User: This site poses a mixed chemical problem. A greasy groove, lined with proline, alanine and aromatic side chains, runs beside loops that carry charges and exposed backbone, so a binder has to bury nonpolar side chains and still satisfy polar partners. The target is a SixA phosphatase family protein from an unclassified Bartonella.
Target sequence: MNHLKRLFLLRHAEALPAQMGQSDFDRHLSANGKADAIKIGNIILQNYSLPEKILLSPSIRTTETTKALNLFDKTNLISLDAIYDGGPKEYLDILKQNSQFASLLLVGHNPSIFALLQYLASPKSAIQIPQNYPTAGLAIIDFLGPDVHLNHHQGELVAFHHP
The binder is a 68-residue minibinder with three helices.
Starting binder: SVEEALEAIEDYFKVSRRYQKLLLEGDEDDEEEMDELFDKMDEYSKKLRRLRDEDKDGEVTKFIDKYN

In silico complex, binder last:
């Protein structure tokens, strides 16, 4: 049932503070944030096979981050409210519900995405976990074997990219 | 409030740092504590989302971004 081999975890890029009357949901990327997302998209294109599906928060900053990656068409995107509203347990449930795909990109928010990284990474690879999960931070996590998926500490953190 | 968000962020980081220390240095005997710490990280994450939703000026989000 669980076929997931590679998980890309991406925290949205730098966003502007909310302007007068603007909700948090509607915050846009800064110019630096857009540039950072483009750099991360290039890193993915240059170093990895593309994910089969992108799971993202519906917020503007996660949507704009995903668009700036310039990797995908609409048929590969799934927007899920629980990525905007949920904690790391909801993130984990979302991954489990989509584990029929061999590779996924999740575009989400702190602190949930950082806690998820800490939960999934094996002790052997944990030295690579950054002290803080920066905006536009990209974690690459690999899973071995069909019988060991999405349990605590079963993923190998292969790389962490920061623009 | 900003004060409540600051407390939640500080509590989250205490728990997150303890979790990471155990991940790097611990063994099987630490698994129960790590489960409890993960539950707390989940709780604090959801608290911060509630505070985000209650603060329409974006001040809570600034603190989250600052301490990430």
């Amino acid at each position: 049932m669980n076929h997931l081999k590679r998980l890309f975890l991406l925290r949205h890029a730098e966003a502007l503070p909310a302007q007068m009357g603007q909700s948090d949901f509607d915050r846009h990327l800064s110019a630096n944030g857009k540039a950072d997302a483009i750099k991360i998209g290039n890193i993915i294109l240059q170093n990895y096979s593309l994910p089969e599906k992108i799971l993202l928060s519906p917020s503007i900053r996660t949507t704009e981050t995903t668009k700036a990656l310039n990797l995908f068409d609409k048929t590969n995107l799934i927007s899920l409210d629980a990525i905007y509203d949920g904690g790391p347990k909801e993130y984990l449930d979302i991954l489990k519900q989509n584990s029929q795909f061999a590779s996924l990109l999740l575009v989400g928010h702190n602190p949930s995405i950082f806690a998820l990284l800490q939960y999934l990474a094996s002790p052997k690879s944990a030295i690579q976990i950054p002290q803080n999960y920066p905006t536009a931070g990209l974690a690459i996590i690999d899973f071995l074997g069909p019988d060991v998926h999405l349990n605590h500490h079963q993923g190998e953190l292969v790389a962490f990219h920061h623009p | 409030s900003v004060e409540e968000a600051l407390e939640a962020i500080e509590d989250y980081f205490k728990v997150s740092r303890r979790y990471q220390k155990l991940l790097l240095e611990g063994d099987e005997d630490d698994e129960e504590e790590m489960d409890e710490l993960f539950d707390k990280m989940d709780e604090y994450s959801k608290k911060l989302r509630r505070l985000r939703d209650e603060d329409k000026d974006g001040e809570v989000t600034k603190f989250i971004d600052k301490y990430n």
How should I read the results?

Advisor: As predictions: the structures and the rankings both come from computation, and no experiment has tested whether any of these designs binds. Each mutant is compared with the running best, which changes only when a mutant ranks higher.

User: Take L23F+M34I first. L23, in helix 1, packs on the target's P123, A126 and H153. M34, in helix 2, has only marginal contact with H153. Does a larger ring at 23 help?

Advisor: No, this mutant ranks far lower, and the starting design remains the running best. F23 keeps P123 and H153 but loses A126, while I34 has no steady contact. The ring may be too bulky for this spot, though the two mutations aren't separated.

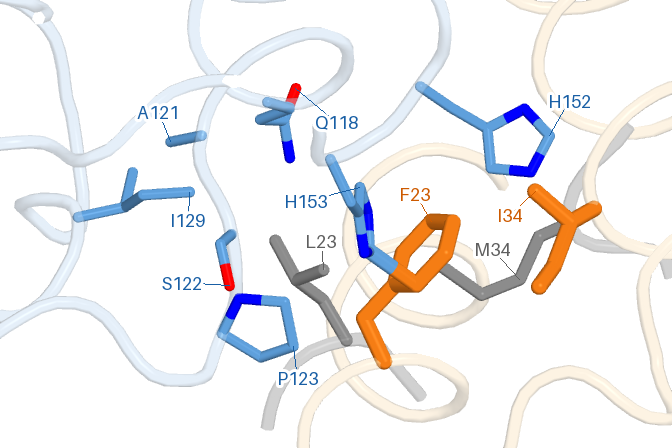
Close-up of L23F and M34I near the target's Q118, P123 and H153, with the old side chains gray, the new ones orange and the target's residues blue. These views use one predicted model apiece and draw its polar contacts as dashes; the discussion ignores those that don't recur across predictions.

User: Next is Q20D+F38V. Q20, in helix 1, hydrogen-bonds to the target's Q118 and to the backbone of I129, and packs on I129. F38, in helix 2, packs on P88, K89, A115 and Y119.

Advisor: The pair is predicted to destabilize the complex severely, so it isn't carried forward. The model finds no dependable placement for this mutant, which means its contacts can't be read. Plausibly, valine is too small to fill phenylalanine's place and aspartate puts a charge beside nonpolar I129, but the blame can't be divided.

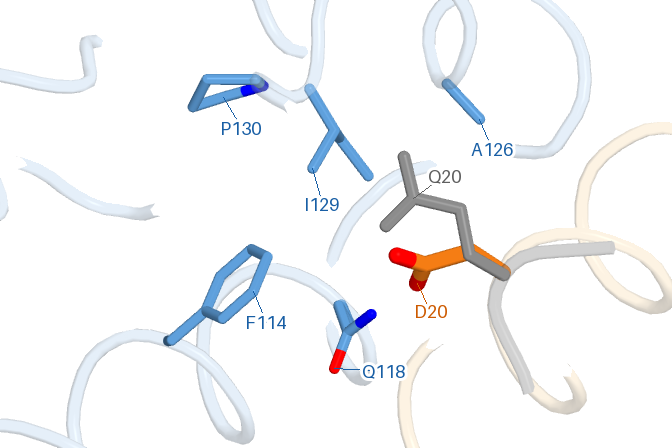
Close-up of Q20D, with the mutant laid onto the earlier design's pose, near the target's Q118, A126 and I129.

User: What about R52Y+D65E? R52, in helix 2, packs on the target's D24 and Y84, forms salt bridges with D24 and D85, and hydrogen-bonds to the backbone of Y84. D65, in helix 3, bridges to R11 and R27.

Advisor: It ranks about level, so the running best stays. Y52 only packs on D24. E65 keeps the salt bridge with R27, packs on P17 and R27, and hydrogen-bonds to the backbone of A18. The binder's R49 also gains a salt bridge with D24, which may offset the charge lost at 52.

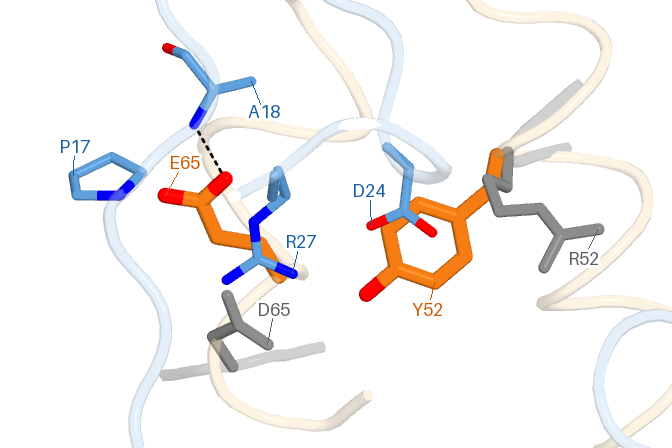
Close-up of R52Y and D65E, with the old binder laid onto the new pose, near the target's P17, A18, D24 and R27.

User: Now Y19E+D65P. Y19, in helix 1, packs on the target's Q118, Y119 and H153 and hydrogen-bonds to H153. D65 still holds its two arginines.

Advisor: This one ranks far lower and is dropped. E19 packs only on Q118, and P65 is left with marginal contact to R11 and R27. Glutamate replaces an aromatic ring with a charge, and proline fits poorly within a helix. Either could contribute, and nothing here separates them.

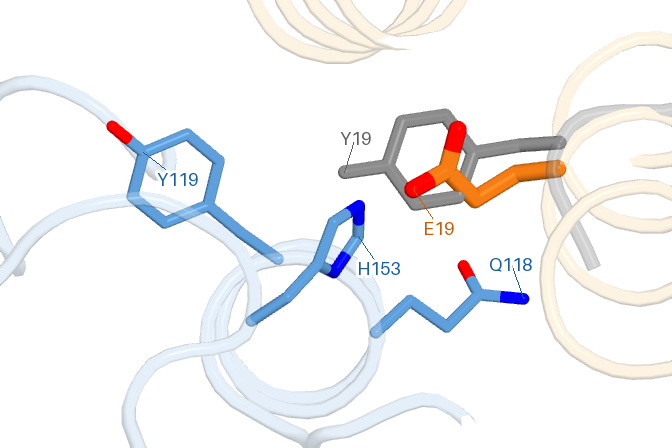
Close-up of Y19E near the target's Q118, Y119 and H153.

User: Consider Y12F+T61I. Y12, in helix 1, packs on the target's P111 and hydrogen-bonds to its backbone. T61, in helix 3, hydrogen-bonds to D24 and packs on R27. Both mutations give up a hydroxyl.

Advisor: The mutant is predicted to stabilize the complex, and it becomes the running best. F12 now packs on P111, F114 and A115, while I61 packs on D24. The likely gain is a nonpolar ring on a nonpolar patch, but the share due to T61I is unknown.

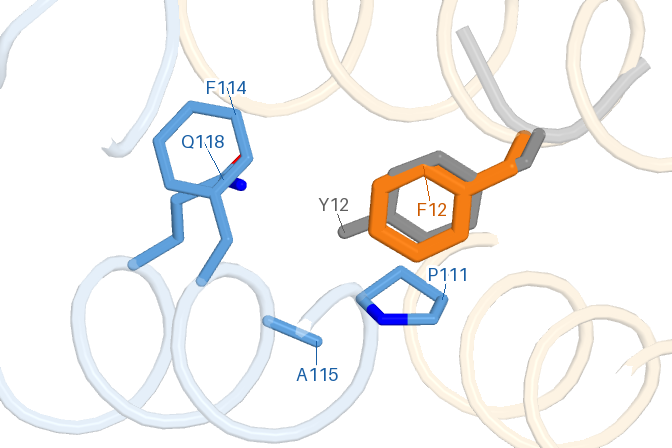
Close-up of Y12F near the target's P111, F114, A115 and Q118.

User: On that background, try Q20E+L24P+R49K. Q20 now packs on the target's Q118. L24, in helix 1, packs on A126 and I127. R49, in helix 2, hydrogen-bonds to S112 and to the backbone of Y84, G86 and N110, and packs on D85.

Advisor: It ranks lower, so F12 and I61 carry on without these changes. E20 has only marginal contact, P24 keeps A126 but loses I127, and K49 still hydrogen-bonds to the backbone of I83, Y84 and G86. Since lysine keeps much of arginine's role, a proline within helix 1 is a likelier culprit, though unproven.

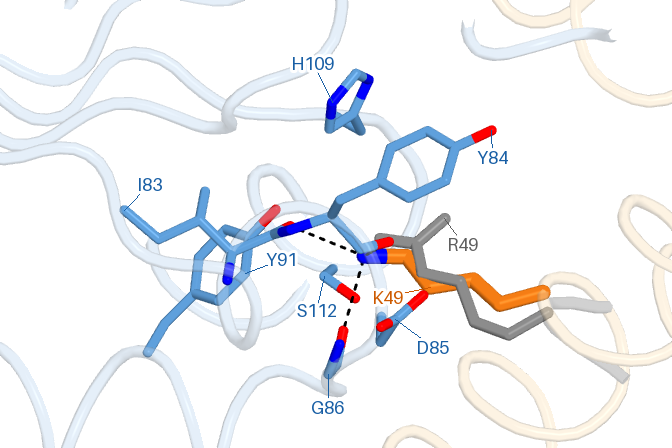
Close-up of R49K near the target's Y84, D85, G86 and S112.

User: How does L23I+E31N+D42W do? L23 packs on the target's P123, A126 and H153. E31, in helix 2, hydrogen-bonds to H152 and packs on it. D42, also in helix 2, packs on P88 and K89 and hydrogen-bonds to the backbone of K89, despite the like charge of E90 nearby.

Advisor: It is predicted to destabilize the complex, and the running best holds. I23 keeps all its contacts and adds Q118. N31 has no steady contact, perhaps because it is shorter. W42 packs on G87, P88 and K89 and hydrogen-bonds to E90, but no longer to the backbone of K89. The loss can't be pinned on one mutation.

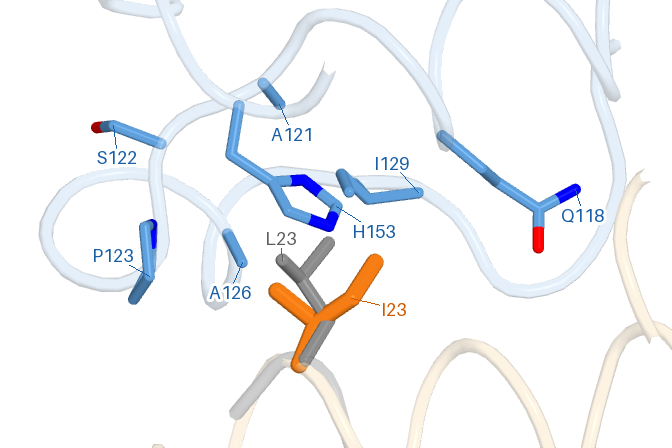
Close-up of L23I near the target's Q118, P123, A126 and H153.

User: Then F38Y+K46Y+R52N, all in helix 2. F38 packs on the target's P88, K89, L92, A115 and Y119. K46 packs on G87 and forms a salt bridge with E90. R52 packs on D24 and Y84, bridges to D85 and hydrogen-bonds to the backbone of Y84.

Advisor: This mutant ranks lower and is set aside. Y38 keeps most of the packing and hydrogen-bonds to the backbone of P88. Y46 packs on G86 and G87 and hydrogen-bonds to the backbone of G87, and N52 only packs on D24. Two positive charges facing acidic residues are gone, which may explain the drop.

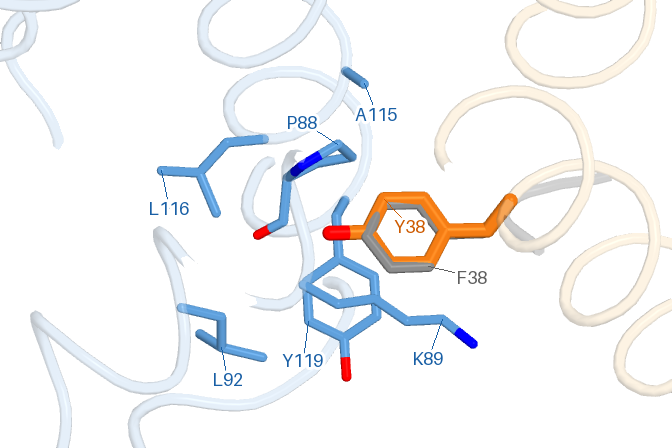
Close-up of F38Y near the target's P88, K89, A115 and Y119.

User: What if the polar residues turn greasy, as in S16L+D42I? S16, in helix 1, hydrogen-bonds to the target's Q118. D42 has the contacts with P88 and K89 described earlier.

Advisor: The complex is predicted to be less stable, so neither mutation is kept. L16 packs on F114 and Q118, but I42 touches only P88, and the binder's D39 loses its salt bridge with K89. Isoleucine's side chain can't replace aspartate's hydrogen bond, a reasonable but partial explanation.

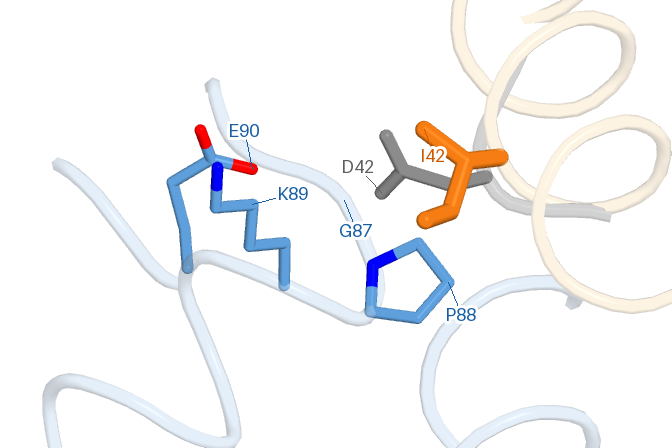
Close-up of D42I near the target's G87, P88, K89 and E90.

User: F12L+Y19H+D35G revisits two helix 1 positions. F12 packs on the target's P111, F114 and A115. Y19 packs on Q118 and Y119 and hydrogen-bonds to H153. D35, in helix 2, has slight contact with H152.

Advisor: It ranks lower, and the running best is unchanged. L12 reaches only P111. H19 packs on Q118 and hydrogen-bonds to H152 instead of H153, and G35 still has only slight contact. Two aromatic side chains have given way to smaller ones, so lost packing is a fair guess, but glycine may also loosen helix 2.

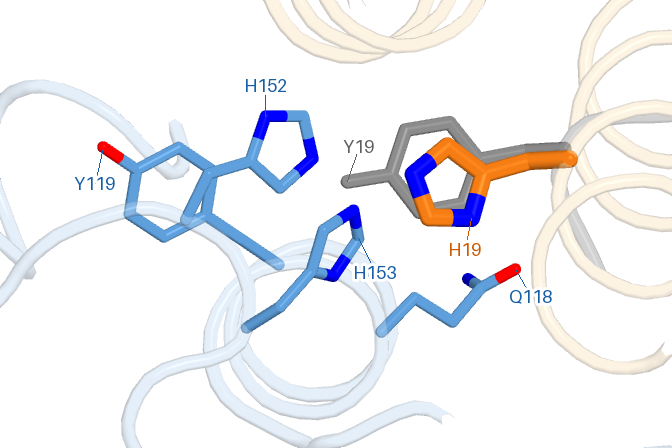
Close-up of Y19H near the target's Q118, Y119, H152 and H153.

User: Now F13Q+Q20M+N68L. F13, in helix 1, packs on the target's F114. Q20 packs on Q118. N68, at the C-terminal end, has only slight contact with R11 and N110.

Advisor: It ranks higher and becomes the new running best. Q13 has no steady contact. M20 packs on both Q118 and I129, and L68 packs on P111 while its backbone hydrogen-bonds to R11 and N110. Added nonpolar contact at 20 and 68 is the likely source, though the three mutations are untested apart.

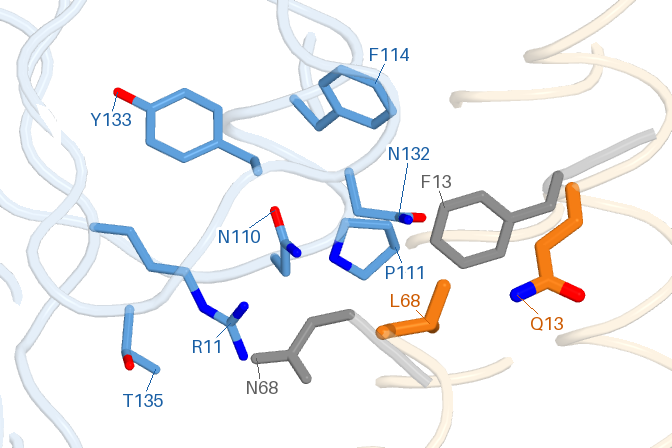
Close-up of F13Q and N68L near the target's R11, N110, P111 and F114.

User: Try the conservative K56R+I61L. K56, in a loop, has no steady contact with the target. I61 packs on A18, D24 and R27.

Advisor: Nothing much changes in rank, so the running best keeps K56 and I61. R56 still has no steady contact, and L61 packs on A18 and D24 but not R27. Leucine and isoleucine are similar in size and greasiness, which fits the flat result.

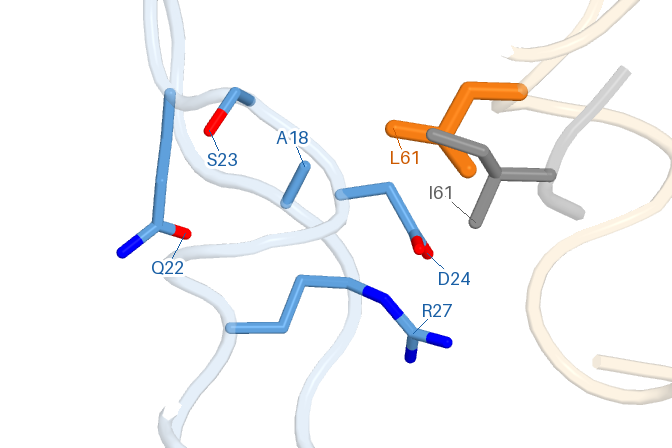
Close-up of I61L near the target's A18, D24 and R27.

User: S16T+L23F+L48V returns to position 23. S16 hydrogen-bonds to the target's Q118. L23 now packs on Q118, P123, A126 and H153. L48, in helix 2, packs on P111.

Advisor: The mutant ranks far lower and goes no further. T16 has only slight contact, and V48 keeps P111. F23 shifts to A121, S122, P123, I129 and H153, losing Q118 and A126. Phenylalanine has now appeared at 23 in two heavy losses, consistent with too much bulk, but each time it had company.

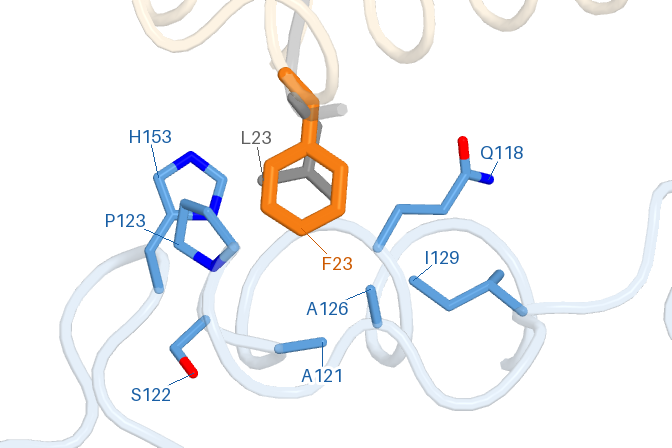
Close-up of L23F near the target's Q118, P123, A126 and H153.

User: And M34I+F38V+D42N? M34 has slight contact with the target's H153, F38 packs on P88, K89, A115 and Y119, and D42 packs on P88 and K89 and hydrogen-bonds to the backbone of K89.

Advisor: A large predicted destabilization, so the running best stays. N42 keeps the packing and the hydrogen bond, and I34 still has only slight contact. V38, however, packs on Y119 alone. The small side chain at 38 is therefore the leading suspect.

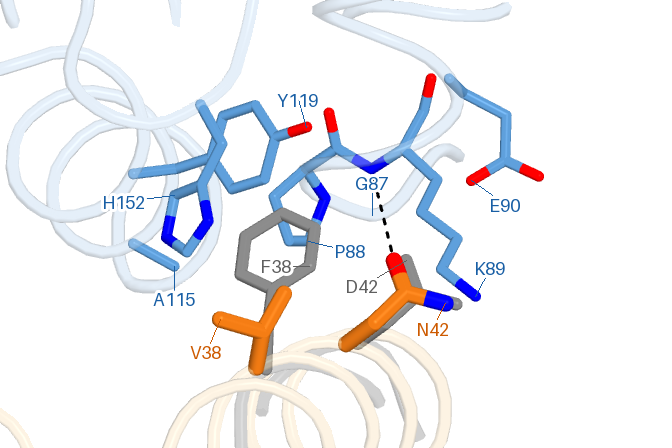
Close-up of F38V and D42N near the target's P88, K89, A115 and Y119.

User: S16H+R52K keeps a positive charge at 52. S16 hydrogen-bonds to the target's Q118. R52 packs on D24 and Y84, bridges to D24 and D85, and hydrogen-bonds to the backbone of Y84.

Advisor: It ranks about even, so neither mutation is adopted. H16 packs on F114 and Q118 and hydrogen-bonds to Q118 through both side chain and backbone. K52 keeps D24 but loses D85 and Y84, and sits near the like charges of the target's R27 and R61. Gains at 16 may balance losses at 52.

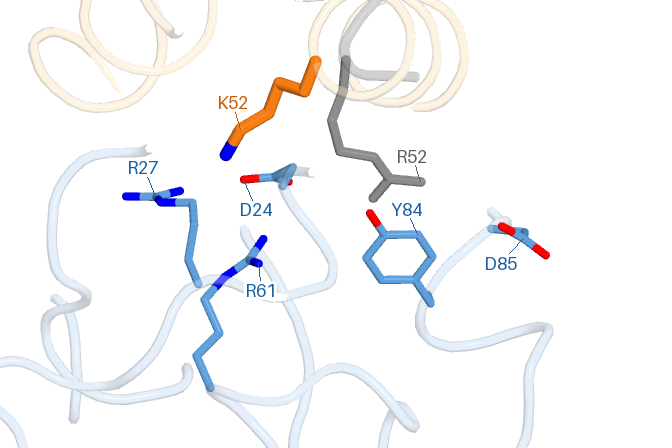
Close-up of R52K near the target's D24, R27, Y84 and D85.

User: D35E+R49Q+R52A removes both arginines. D35 has slight contact with the target's H152. R49 hydrogen-bonds to Y91, S112 and the backbone of Y84, G86 and N110, and packs on D85. R52 has the contacts just described.

Advisor: Surprisingly, the rank hardly moves, and the running best stands. E35 has no steady contact, Q49 hydrogen-bonds to D24 and Y84 and packs on Y84, and A52 packs on D24. Glutamine's polar side chain may cover part of the loss, but the contacts don't fully explain such tolerance.

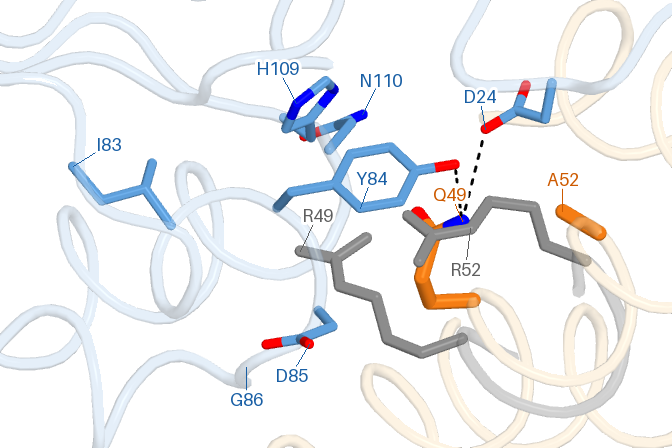
Close-up of R49Q and R52A near the target's D24, Y84, D85 and G86.

User: Next, L24I+F38Q. L24 packs on the target's A126 and I127, and F38 on P88, K89, A115 and Y119.

Advisor: This ranks far lower and is rejected. I24 keeps both contacts, whereas Q38 retains only Y119. A polar side chain where a greasy ring was buried is the likeliest cause, since position 24 looks almost undisturbed.

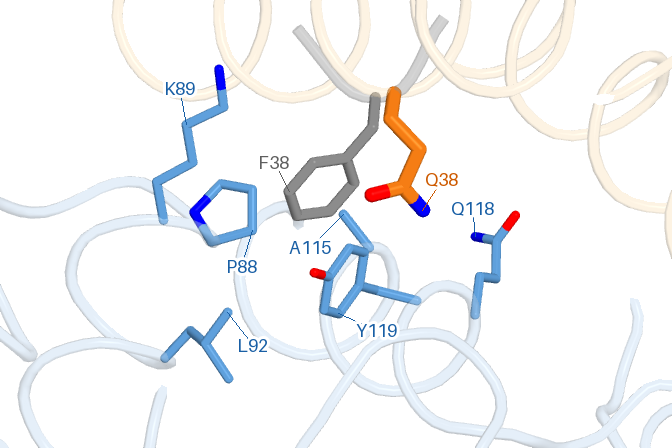
Close-up of F38Q near the target's P88, K89, A115 and Y119.

User: Y19N+R52M+D65Y spans all three helices. Y19 packs on the target's Q118, Y119 and H153 and hydrogen-bonds to H153. R52 is as before, and D65 has a salt bridge with R27.

Advisor: The ranking is essentially unchanged, so the running best is too. N19 keeps only a hydrogen bond to Q118, and M52 packs on D24. Y65 packs on L16, P17 and R27, with a backbone hydrogen bond to R27. That new packing may make up for the thinner contact at 19.

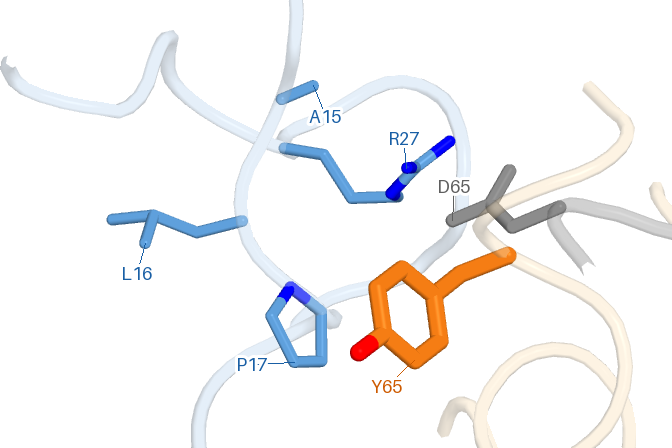
Close-up of D65Y near the target's L16, P17 and R27.

User: Last, E31Q+R49G+L68V. E31 hydrogen-bonds to the target's H152. R49 has its broad set of polar contacts. L68 packs on P111, with backbone hydrogen bonds to R11 and N110.

Advisor: It ranks about the same, so it doesn't displace the running best. Q31 packs on H152 and hydrogen-bonds to H153. G49 has no steady contact, and V68 has backbone hydrogen bonds to R11 and H12. The binder's R52 gains a hydrogen bond to Y84, which may cushion the loss of R49.

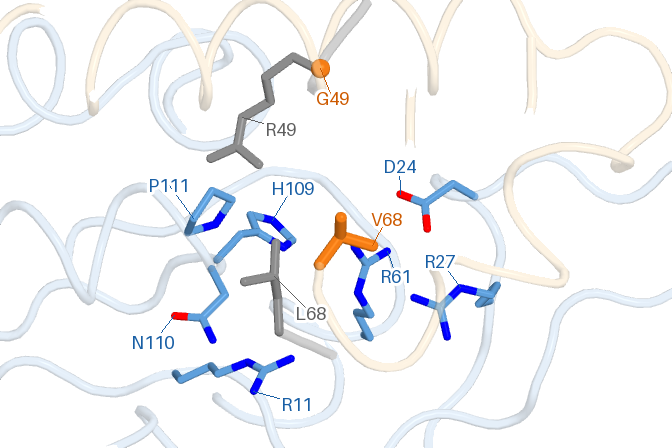
Close-up of R49G and L68V near the target's R11, D24, N110 and P111.

User: So which design finishes on top?

Advisor: The one carrying Y12F+T61I and F13Q+Q20M+N68L. It ranks plainly higher than the start, and its interface is modelled with confidence.
Final binder: SVEEALEAIEDFQKVSRRYMKLLLEGDEDDEEEMDELFDKMDEYSKKLRRLRDEDKDGEVIKFIDKYL

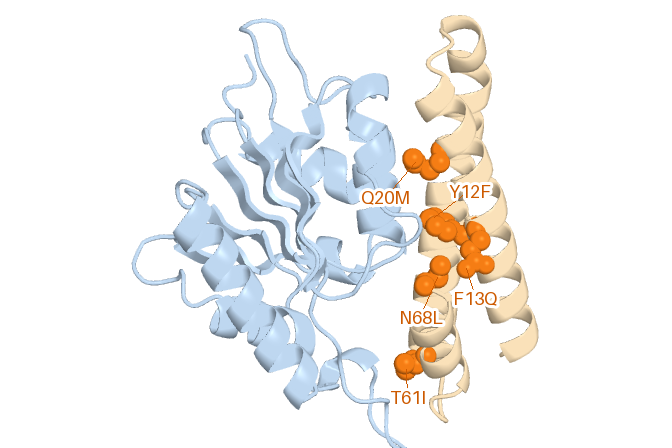
The whole final complex, with the target pale blue, the binder pale orange and the side chains that differ from the start shown as orange spheres.

User: What does this target want from a binder?

Advisor: The predictions favor a greasy core with a polar rim. At the core, F38 should stay a large aromatic: valine and glutamine there appear only in heavy losses, and tyrosine, which keeps most of the packing, came in a mutant that ranks lower. Position 23 favors leucine. Phenylalanine accompanies two heavy losses, while isoleucine keeps the contacts but remains unproven.

Elsewhere in helix 1, phenylalanine at 12 suits P111 and A115, methionine at 20 suits Q118 and I129, and leucine at 24 suits A126 and I127. Avoid acids at 20 and proline at 24, with the caution that each was tested in company. Tyrosine at 19 makes the fullest contact with Q118, Y119 and H153. Glutamate and histidine there sit in losing mutants, yet asparagine is tolerated in one combination.

On the rim, keep an acid at 42 for the backbone of K89, since no replacement tried there ranks higher, and an acid at 39 to pair with K89. A positive charge at 46 matches E90. Arginines at 49 and 52 make many polar contacts around D24, Y84 and D85, but several substitutions leave the ranking level, so these positions look adjustable. So does 65, where aspartate, glutamate and tyrosine all find R27, though proline is best avoided. Nonpolar residues at 61 and 68 fit the better designs.

In short, fill the groove with side chains of the right size, match the charges at its edge, and keep proline out of the helices.